# Designing a minibinder against ribosomal protein bL21

The target is the large ribosomal subunit protein bL21 from Bacillota; the sequence used may be one domain of it.

Target sequence: MYAIIKTGGKQYKAEVGEAIYVEKLDADEGKQVTFDEVIMVAGEGDAKIGTPTVKGATVTGKVEKQGREKKVVTYKYKPKKHSHQKKGHRQPYTKVVIDAINA

Starting binder sequence: GESERRRRRESRFIELIVDPLNRLEELPDGSPEEAKAIFERFFEGMYRVMGSLSRKEGRIFIALLRAQGLSRYVPEAKRAYRDVARRLPRENQ

The predicted pose of the binder on its target:
């Protein structure tokens, strides 16, 4: 069974036992989280397509890590007075291991 | 087994769907040309990954677009499907 969830303005494929790396959630490591914006469920029988969400469907998982992506060095063309400090963007993320798809 | 192969095919289809949905949300103004390119990439990916350009799975994707409030892109998605289908080696001589 598979689902597509929407969280933090983005969509993710959910499968039990797999991890997803979502936009940062305010949840401590080890806490369970519930995603209630399930936009599609597939993999057992006919696909269920949300309108806009699949009614009564949820996806649950456990927060495994609160992290940040590796530093992305953005090369900026700057004047000769270039600072030695490079501004990196490290996007915060939450690693969630999916433990159930309730549809 | 056969059920594992079916599960893998459905898994690949679901994974393919996620990309165009995310890309459409990142478009500043929803340009028709940019949207069509996203859909062409999706349908080309379907052919490459799944071995055929499935009309059924295409209809599921369009239904999903409508359900998510993206109906304004349905004409571009249908056009992209036709254009990709025309380019595939299913050549009618």
């Amino acid at each position: 069974m598979y689902a597509i969830i929407k969280t933090g303005g983005k969509q993710y494929k959910a499968e039990v036992g797999e991890a997803i790396y979502v936009e940062k959630l305010d949840a401590d490591e080890g806490k369970q989280v519930t995603f209630d914006e399930v936009i599609m469920v597939a993999g057992e029988g006919d696909a269920k397509i949300g309108t806009p969400t699949v009614k009564g469907a949820t996806v649950t998982g456990k927060v495994e890590k609160q992290g940040r992506e590796k530093k992305v060095v953005t090369y900026k063309y700057k004047p000769k007075k270039h600072s030695h400090q490079k501004k990196g963007h490290r996007q915060p993320y939450t690693k969630v291991v999916i433990d159930a798809i309730n549809a | 087994g056969e059920s594992e192969r079916r599960r893998r095919r459905e898994s690949r289809f679901i994974e393919l769907i996620v990309d165009p949905l995310n890309r459409l949300e990142e478009l500043p103004d929803g340009s028709p040309e940019e949207a069509k390119a996203i859909f062409e990439r999706f349908f080309e990916g379907m052919y490459r990954v799944m071995g055929s350009l499935s009309r059924k799975e295409g209809r599921i994707f369009i239904a999903l677009l409508r359900a998510q409030g993206l109906s304004r892109y349905v004409p571009e998605a249908k056009r992209a499907y036709r254009d990709v289908a025309r380019r595939l080696p299913r050549e009618n001589q």

All structures here are modelled, and every verdict on binding is a prediction drawn from a computed score of the modelled interface, not a measurement.

## 1. S11→Y

The first design carried a single mutation in the binder's first helix, S11→Y. It was far inferior to the parent sequence by the score. S11 had rested against the target's Y2 and hydrogen bonded to the target's K13 through both its backbone and its side chain. Y11 kept the side-chain bond and touched Y2, K13 and E15, but the backbone bond was gone. The likely problem is size: tyrosine is much bulkier than serine. The parent sequence stayed as it was.

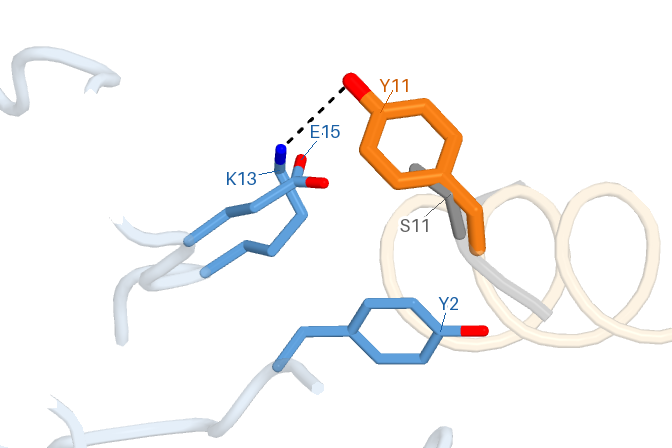
S11→Y in close-up, with the old side chain in gray, the new one in orange and the target's Y2, K13 and E15 in blue. The close-ups each come from a single predicted structure, whose polar contacts are dashed; only those that persist from model to model count as bonds in the text.

## 2. R8→L, F13→L, N22→T and Q68→Y

This design combined three first-helix mutations, R8→L, F13→L and N22→T, with Q68→Y in the third helix. Together they were predicted to be strongly deleterious, and none was kept. In the parent sequence, N22 hydrogen bonded with Q11 of the target, Q68 lay on target I39 and bonded to the backbone of P52, F13 made only slight contact with M40, and R8 had no lasting contact. The model gave no reliable placement for the new side chains. A bulky aromatic ring may suit Q68's place poorly, but the four effects cannot be separated.

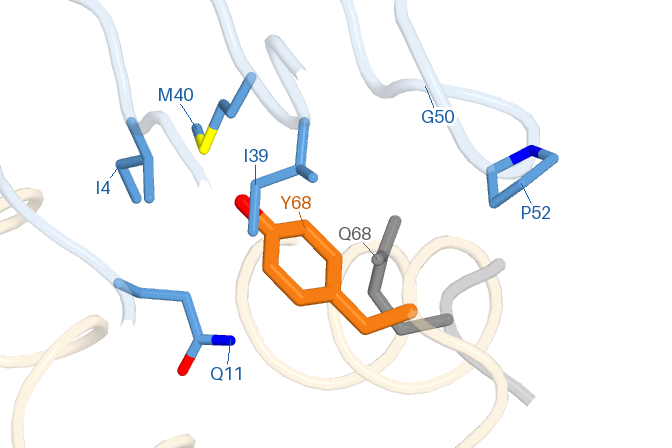
Q68→Y laid onto the earlier design's pose, near the target's I4, Q11, I39, M40, G50 and P52.

## 3. S11→T, E15→G, L21→V and E25→L

Four first-helix positions changed at once: S11→T, E15→G, L21→V and E25→L. The design underperformed the parent sequence badly in silico and was dropped. Before the change, S11 bonded to target K13, E15 sat at the edge of that same lysine, L21 covered target Q11, and E25 formed a salt bridge with target K6. The new interface was not modelled with any confidence. One plausible contributor is the loss of E15's negative charge near K13, though nothing here isolates it.

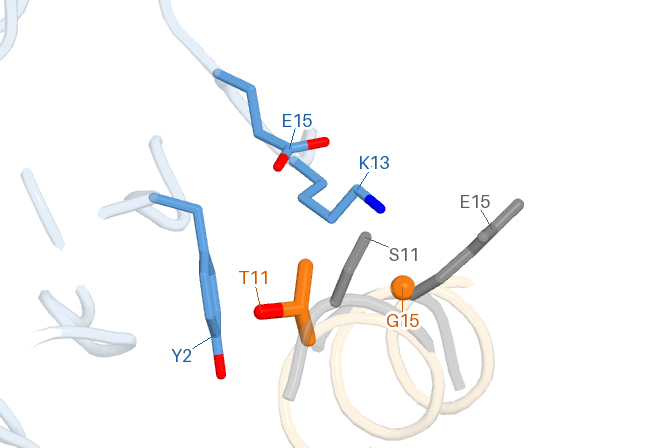
S11→T and E15→G, with the target's Y2, K13 and E15.

## 4. R8→K and L21→G

Here R8→K was paired with L21→G, both in the first helix. By the score the pair was far inferior, so the parent sequence carried on unchanged. R8 had no steady partner on the target, whereas L21 lay against target Q11. The predicted pose was too uncertain to show what replaced that contact. Glycine removes the side chain and tends to loosen a helix, which may explain the drop better than the conservative R8→K.

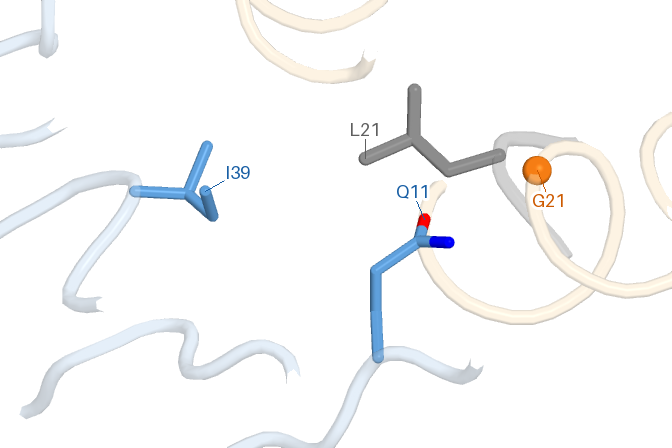
L21→G, with the target's Q11 and I39.

## 5. R7→K, R8→I, E26→Q and L64→E

This design changed R7→K, R8→I and E26→Q in the first helix and L64→E in the third. The set was predicted to be strongly deleterious and was discarded. R7 had bonded to target Y2 through its backbone, E26 grazed target K10, and L64 pressed against target I49. No dependable new contacts could be read from the model. A negative charge in place of a leucine beside I49 is a likely liability, although the other three mutations may share the blame.

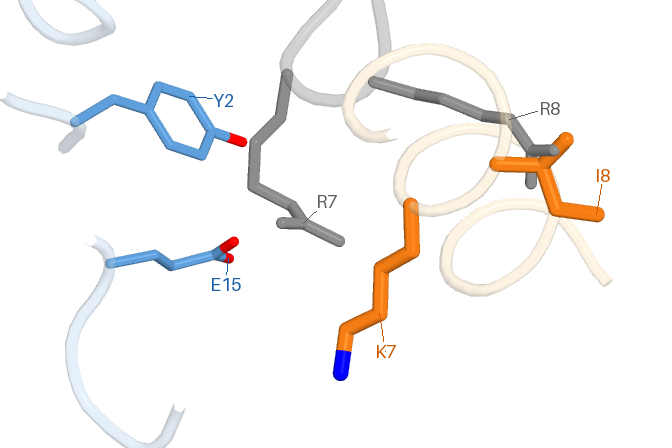
R7→K and R8→I laid onto the earlier design's pose, near the target's Y2 and E15.

## 6. E10→M and I17→V

Two first-helix mutations were made together, E10→M and I17→V. The design outperformed the parent sequence in silico, and both were carried forward. E10 had only brushed target Y2 and G43, while M10 settled against A42. V17 kept a slight touch on I4 and lost I17's contact with M40. Elsewhere, R7 gained G43 and L64 gained M40, while I14, V18 and L21 each gave up a contact. Swapping a charge for a greasy side chain beside A42 may have helped, but the pair was not tested separately.

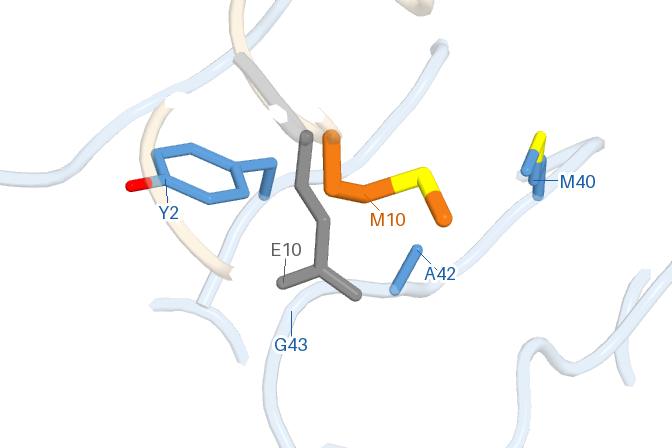
E10→M, with the target's Y2, M40, A42 and G43.

## 7. L64→F

The third-helix mutation L64→F was tested alone. It was far inferior by the score, and leucine stayed. F64 still touched target M40 and I49 and even added I39, while E15, L21 and A67 also gained contacts. N22, however, lost its packing against target K10 and Q11. The larger, rigid ring probably fits less well than leucine, since lack of contact at position 64 is not the explanation.

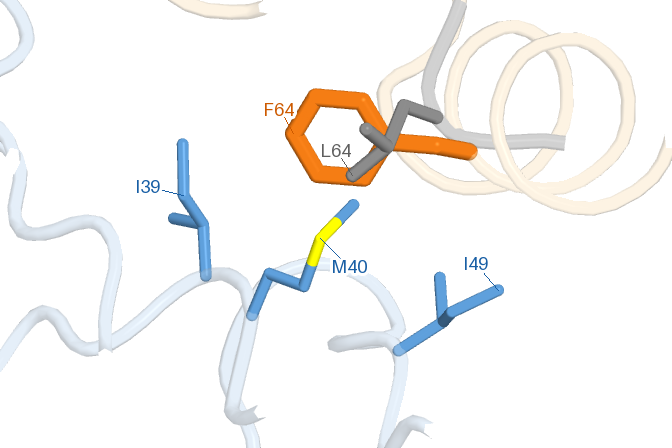
L64→F, with the target's I39, M40 and I49.

## 8. M10→L and N22→M

Next came M10→L with N22→M, both in the first helix. The pair was predicted to be strongly deleterious, leaving the parent sequence in place. M10 had been lying on target A42, and N22 had been hydrogen bonding with Q11 beside K10. The model offered no trustworthy view of the replacements. A greasy methionine is a doubtful match for these two polar target residues, but the contribution of M10→L is unknown.

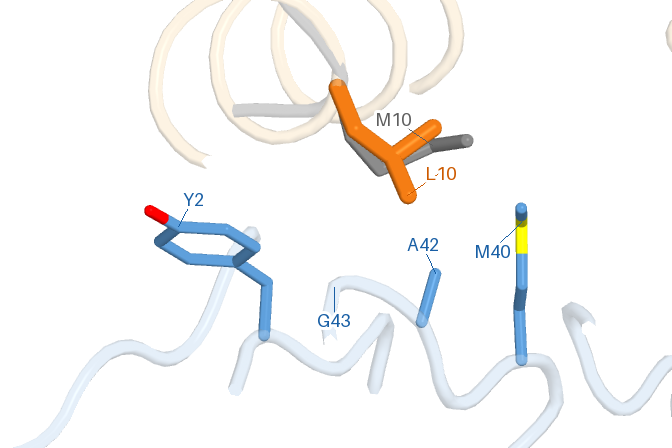
M10→L laid onto the earlier design's pose, near the target's Y2, M40, A42 and G43.

## 9. A67→G

This design made one third-helix mutation, A67→G. It was superior to the parent sequence by the score and became the new parent. A67 had only light contact with target I49, G50 and P52, and G67 was similarly light on G50, T51 and P52. The gains came from its neighbors: A63 now met I49, and Q68 met P52. Removing a methyl group may have let the helix settle more closely against this loop.

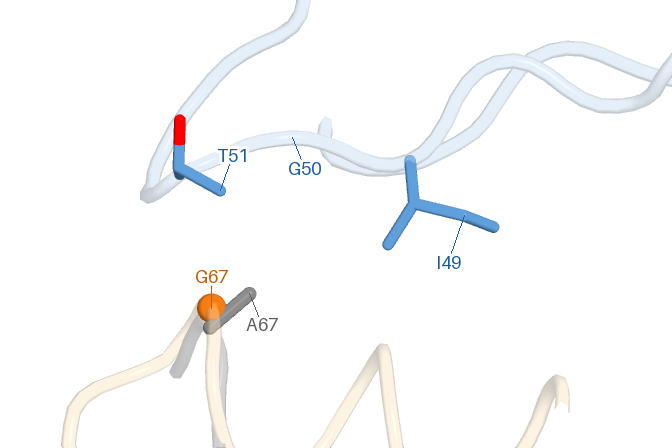
A67→G, with the target's I49, G50 and T51.

## 10. I14→V and E57→A

I14→V in the first helix was joined by E57→A in the third. The design was predicted to be deleterious, by a plain margin, and neither mutation was kept. V14 held on to target Y2, I4 and K13 but lost M40, while neighboring V17 gained I4. Position 57 had no steady target contact before or after. With one contact lost and one gained, the contacts do not really explain the result.

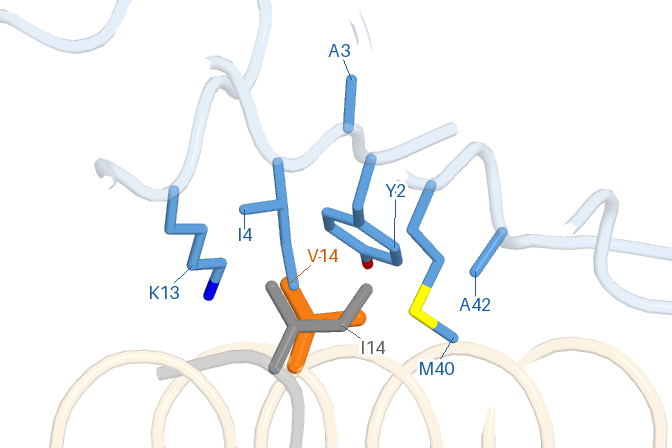
I14→V, with the target's Y2, A3, I4, K13, M40 and A42.

## 11. R7→E, S11→K, L21→A and G67→Q

Three first-helix mutations, R7→E, S11→K and L21→A, were combined with G67→Q in the third helix. The design was far inferior by the score, and all four were dropped. They replaced R7's backbone bond partner to target Y2, S11's bonding to K13, L21's cover over Q11 and the small G67 beside the G50 to P52 loop. The modelled interface was too uncertain to trace new contacts. Setting a lysine at position 11 near target K13 invites charge repulsion, one likely fault among several possible ones.

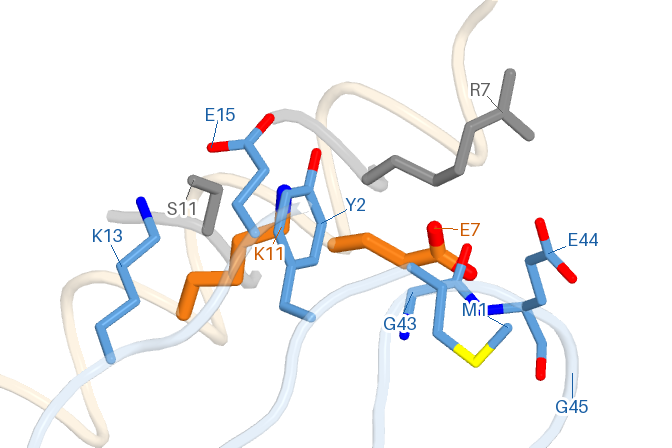
R7→E and S11→K laid onto the earlier design's pose, near the target's M1, Y2, K13, E15, G43, E44 and G45.

## 12. I14→V, E25→D, I62→F and L88→Y

This design held I14→V and E25→D in the first helix, I62→F in the third and L88→Y in a loop. The combination was predicted to be neutral, so the parent sequence was retained. V14 kept all four of I14's target contacts, and V17 gained I4. D25 exchanged the salt bridge with target K6 for a hydrogen bond to Q11. Positions 62 and 88 had no steady target contact. Aspartate's shorter side chain may account for the change of partner.

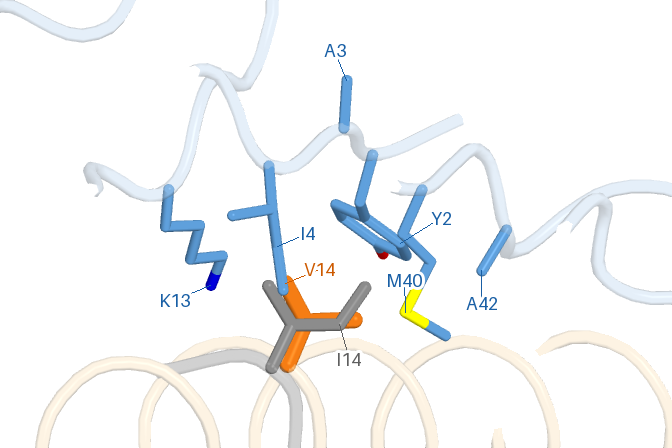
I14→V, with the target's Y2, A3, I4, K13, M40 and A42.

## 13. I14→V, P20→A, S54→A and V74→I

I14→V appeared again, now with P20→A in the first helix, S54→A in a loop and V74→I in the fourth helix. The design outperformed the parent sequence in silico, and all four mutations were carried forward. V14 lost target M40, but M10 gained Y2, E15 gained K13 and V17 gained I4. The backbone bonds from S11 to K13 and from N22 to Q11 disappeared. The other three positions never touched the target steadily. Replacing proline with alanine may favor a regular helix, but no single mutation can claim the gain.

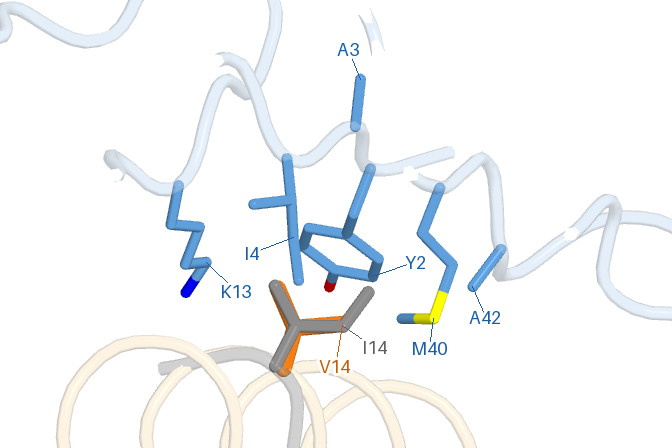
I14→V, with the target's Y2, A3, I4, K13, M40 and A42.

## 14. M10→L and Q68→E

M10→L in the first helix was paired with Q68→E in the third. The design was plainly inferior by the score and was set aside. L10 kept target Y2 but exchanged G43 for A42. E68 gained a salt bridge with K6 and a hydrogen bond to Q11, yet lost both its packing against P52 and its bond to that residue's backbone. K56 also gained a salt bridge with target D46. Losing the neutral amide's hold on P52 may have cost more than the new charge pairs returned.

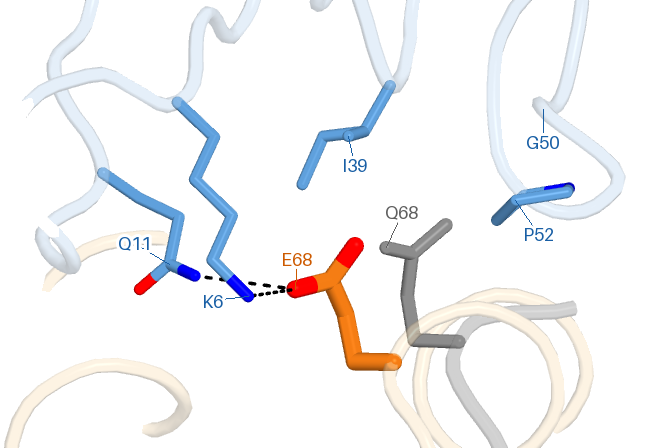
Q68→E, with the target's K6, Q11, I39, G50 and P52.

## 15. E25→Q

The first-helix mutation E25→Q was tested alone. It was predicted to be neutral, and the parent sequence kept its glutamate. Q25 gave up the salt bridge with target K6 and formed hydrogen bonds to Q11 and to the backbone of G9. R7's backbone bond to Y2 was also lost. The new polar contacts may have made up for the missing charge pair.

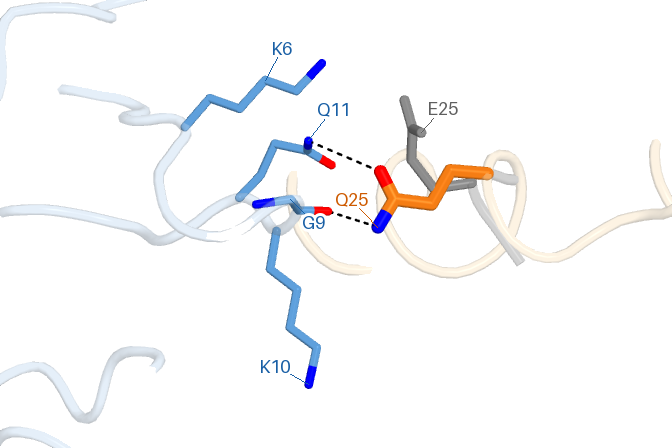
E25→Q, with the target's K6, G9, K10 and Q11.

## 16. R7→L, E25→K, G67→A and Q68→D

This design joined R7→L and E25→K in the first helix with G67→A and Q68→D in the third. It was predicted to be strongly deleterious, and nothing was retained. L7 kept the backbone bond to target Y2 and gained G43, and A67 gained P52. D68 took up K6 and Q11 but lost P52. K25 replaced a salt bridge with a positive charge close to K6, and that repulsion is a likely part of the cost.

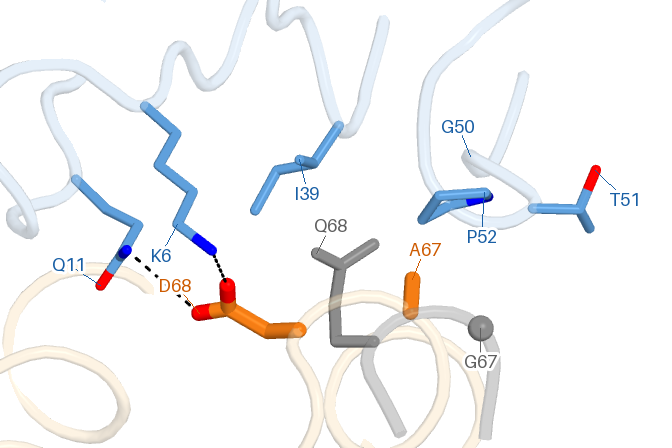
Q68→D and G67→A, with the target's K6, Q11, I39, G50, T51 and P52.

## 17. N22→T and E25→S

Two polar first-helix residues were changed, N22→T and E25→S. The score hardly moved, so the pair counted as neutral and was not adopted. T22 only skimmed target Q11, without N22's hydrogen bond to its backbone, and S25 had no steady contact where E25 had paired with K6. Those polar contacts may therefore add little to the prediction in this setting.

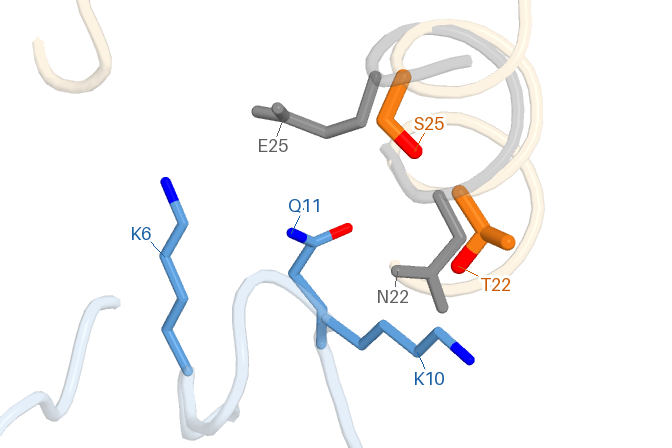
N22→T and E25→S, with the target's K6, K10 and Q11.

## 18. E15→L, N22→L, A63→N and L64→F

E15→L and N22→L in the first helix were combined with A63→N and L64→F in the third. The design was far inferior by the score, and the parent sequence stood. E15 had formed a salt bridge with target K13, N22 had bonded to Q11, A63 had met I49, and L64 had covered M40 and I49. The replacements had no dependable modelled placement. Phenylalanine's bulk at position 64 is a likely contributor, given its poor showing alone, but the other three may matter too.

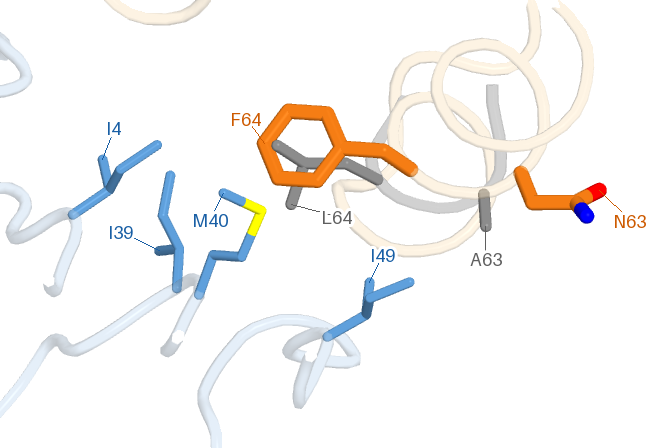
L64→F and A63→N laid onto the earlier design's pose, near the target's I4, I39, M40 and I49.

## 19. A63→V and L64→I

The last design changed two neighbors in the third helix, A63→V and L64→I. The pair was predicted to be neutral and was not carried forward. V63 still met target I49, and I64 still met M40 and I49, although nearby I60 lost A47 and I49. Both mutations kept the surface greasy without adding a ring or a charge, which may be why they were tolerated.

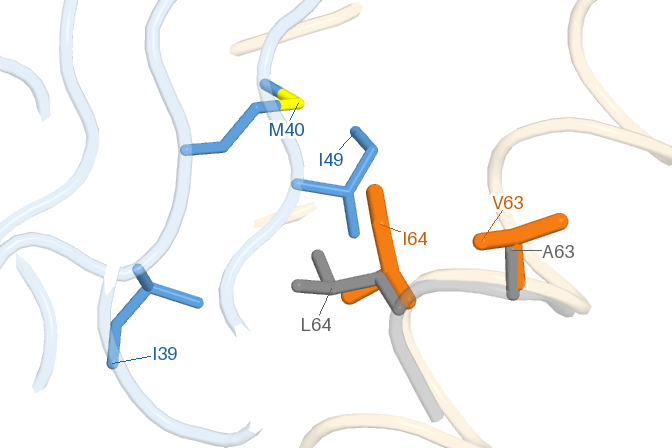
L64→I and A63→V, with the target's I39, M40 and I49.

## The best design

The best design was the one from section 13. It differs from the start by E10→M, I14→V, I17→V, P20→A, S54→A, A67→G and V74→I, and is predicted to be far superior to it.

Final binder sequence: GESERRRRRMSRFVELVVDALNRLEELPDGSPEEAKAIFERFFEGMYRVMGSLARKEGRIFIALLRGQGLSRYIPEAKRAYRDVARRLPRENQ

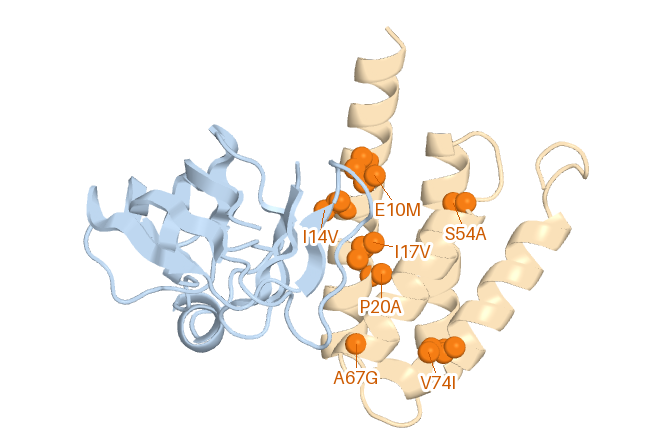
The whole final complex, with the target in pale blue, the binder in pale orange and the side chains that differ from the start as orange spheres.

## What this target wants from a binder

The predictions favor a first helix that lays modest greasy side chains along target Y2, I4, K13 and M40. Valine at 14 and 17 and methionine at 10 all belong to the best design, though each arrived with other mutations, and I14→V gave mixed results in different company. Leucine at 10 appeared only in inferior pairs.

Position 11 favors a small serine beside Y2 and K13. Tyrosine failed there alone, and threonine and lysine failed in combinations. Keeping E15 opposite K13 and L21 against Q11 also looks prudent, though their replacements were never tested alone.

The polar end of that helix is more forgiving. At 25, glutamine alone was neutral, as were aspartate and serine in combinations, so the salt bridge with K6 seems optional; lysine there is best avoided. At 22, threonine was tolerated in one pair, while the greasy replacements appeared only in poor designs.

On the third helix, position 64 needs a branched, greasy side chain against M40 and I49. Leucine serves well and isoleucine was tolerated, but phenylalanine was strongly unfavorable even alone, and glutamate failed in company. Glycine at 67 has the clearest support, having improved the prediction by itself. Beside it, Q68 is best kept for its hold on P52: tyrosine, glutamate and aspartate all appeared in inferior designs, though never alone.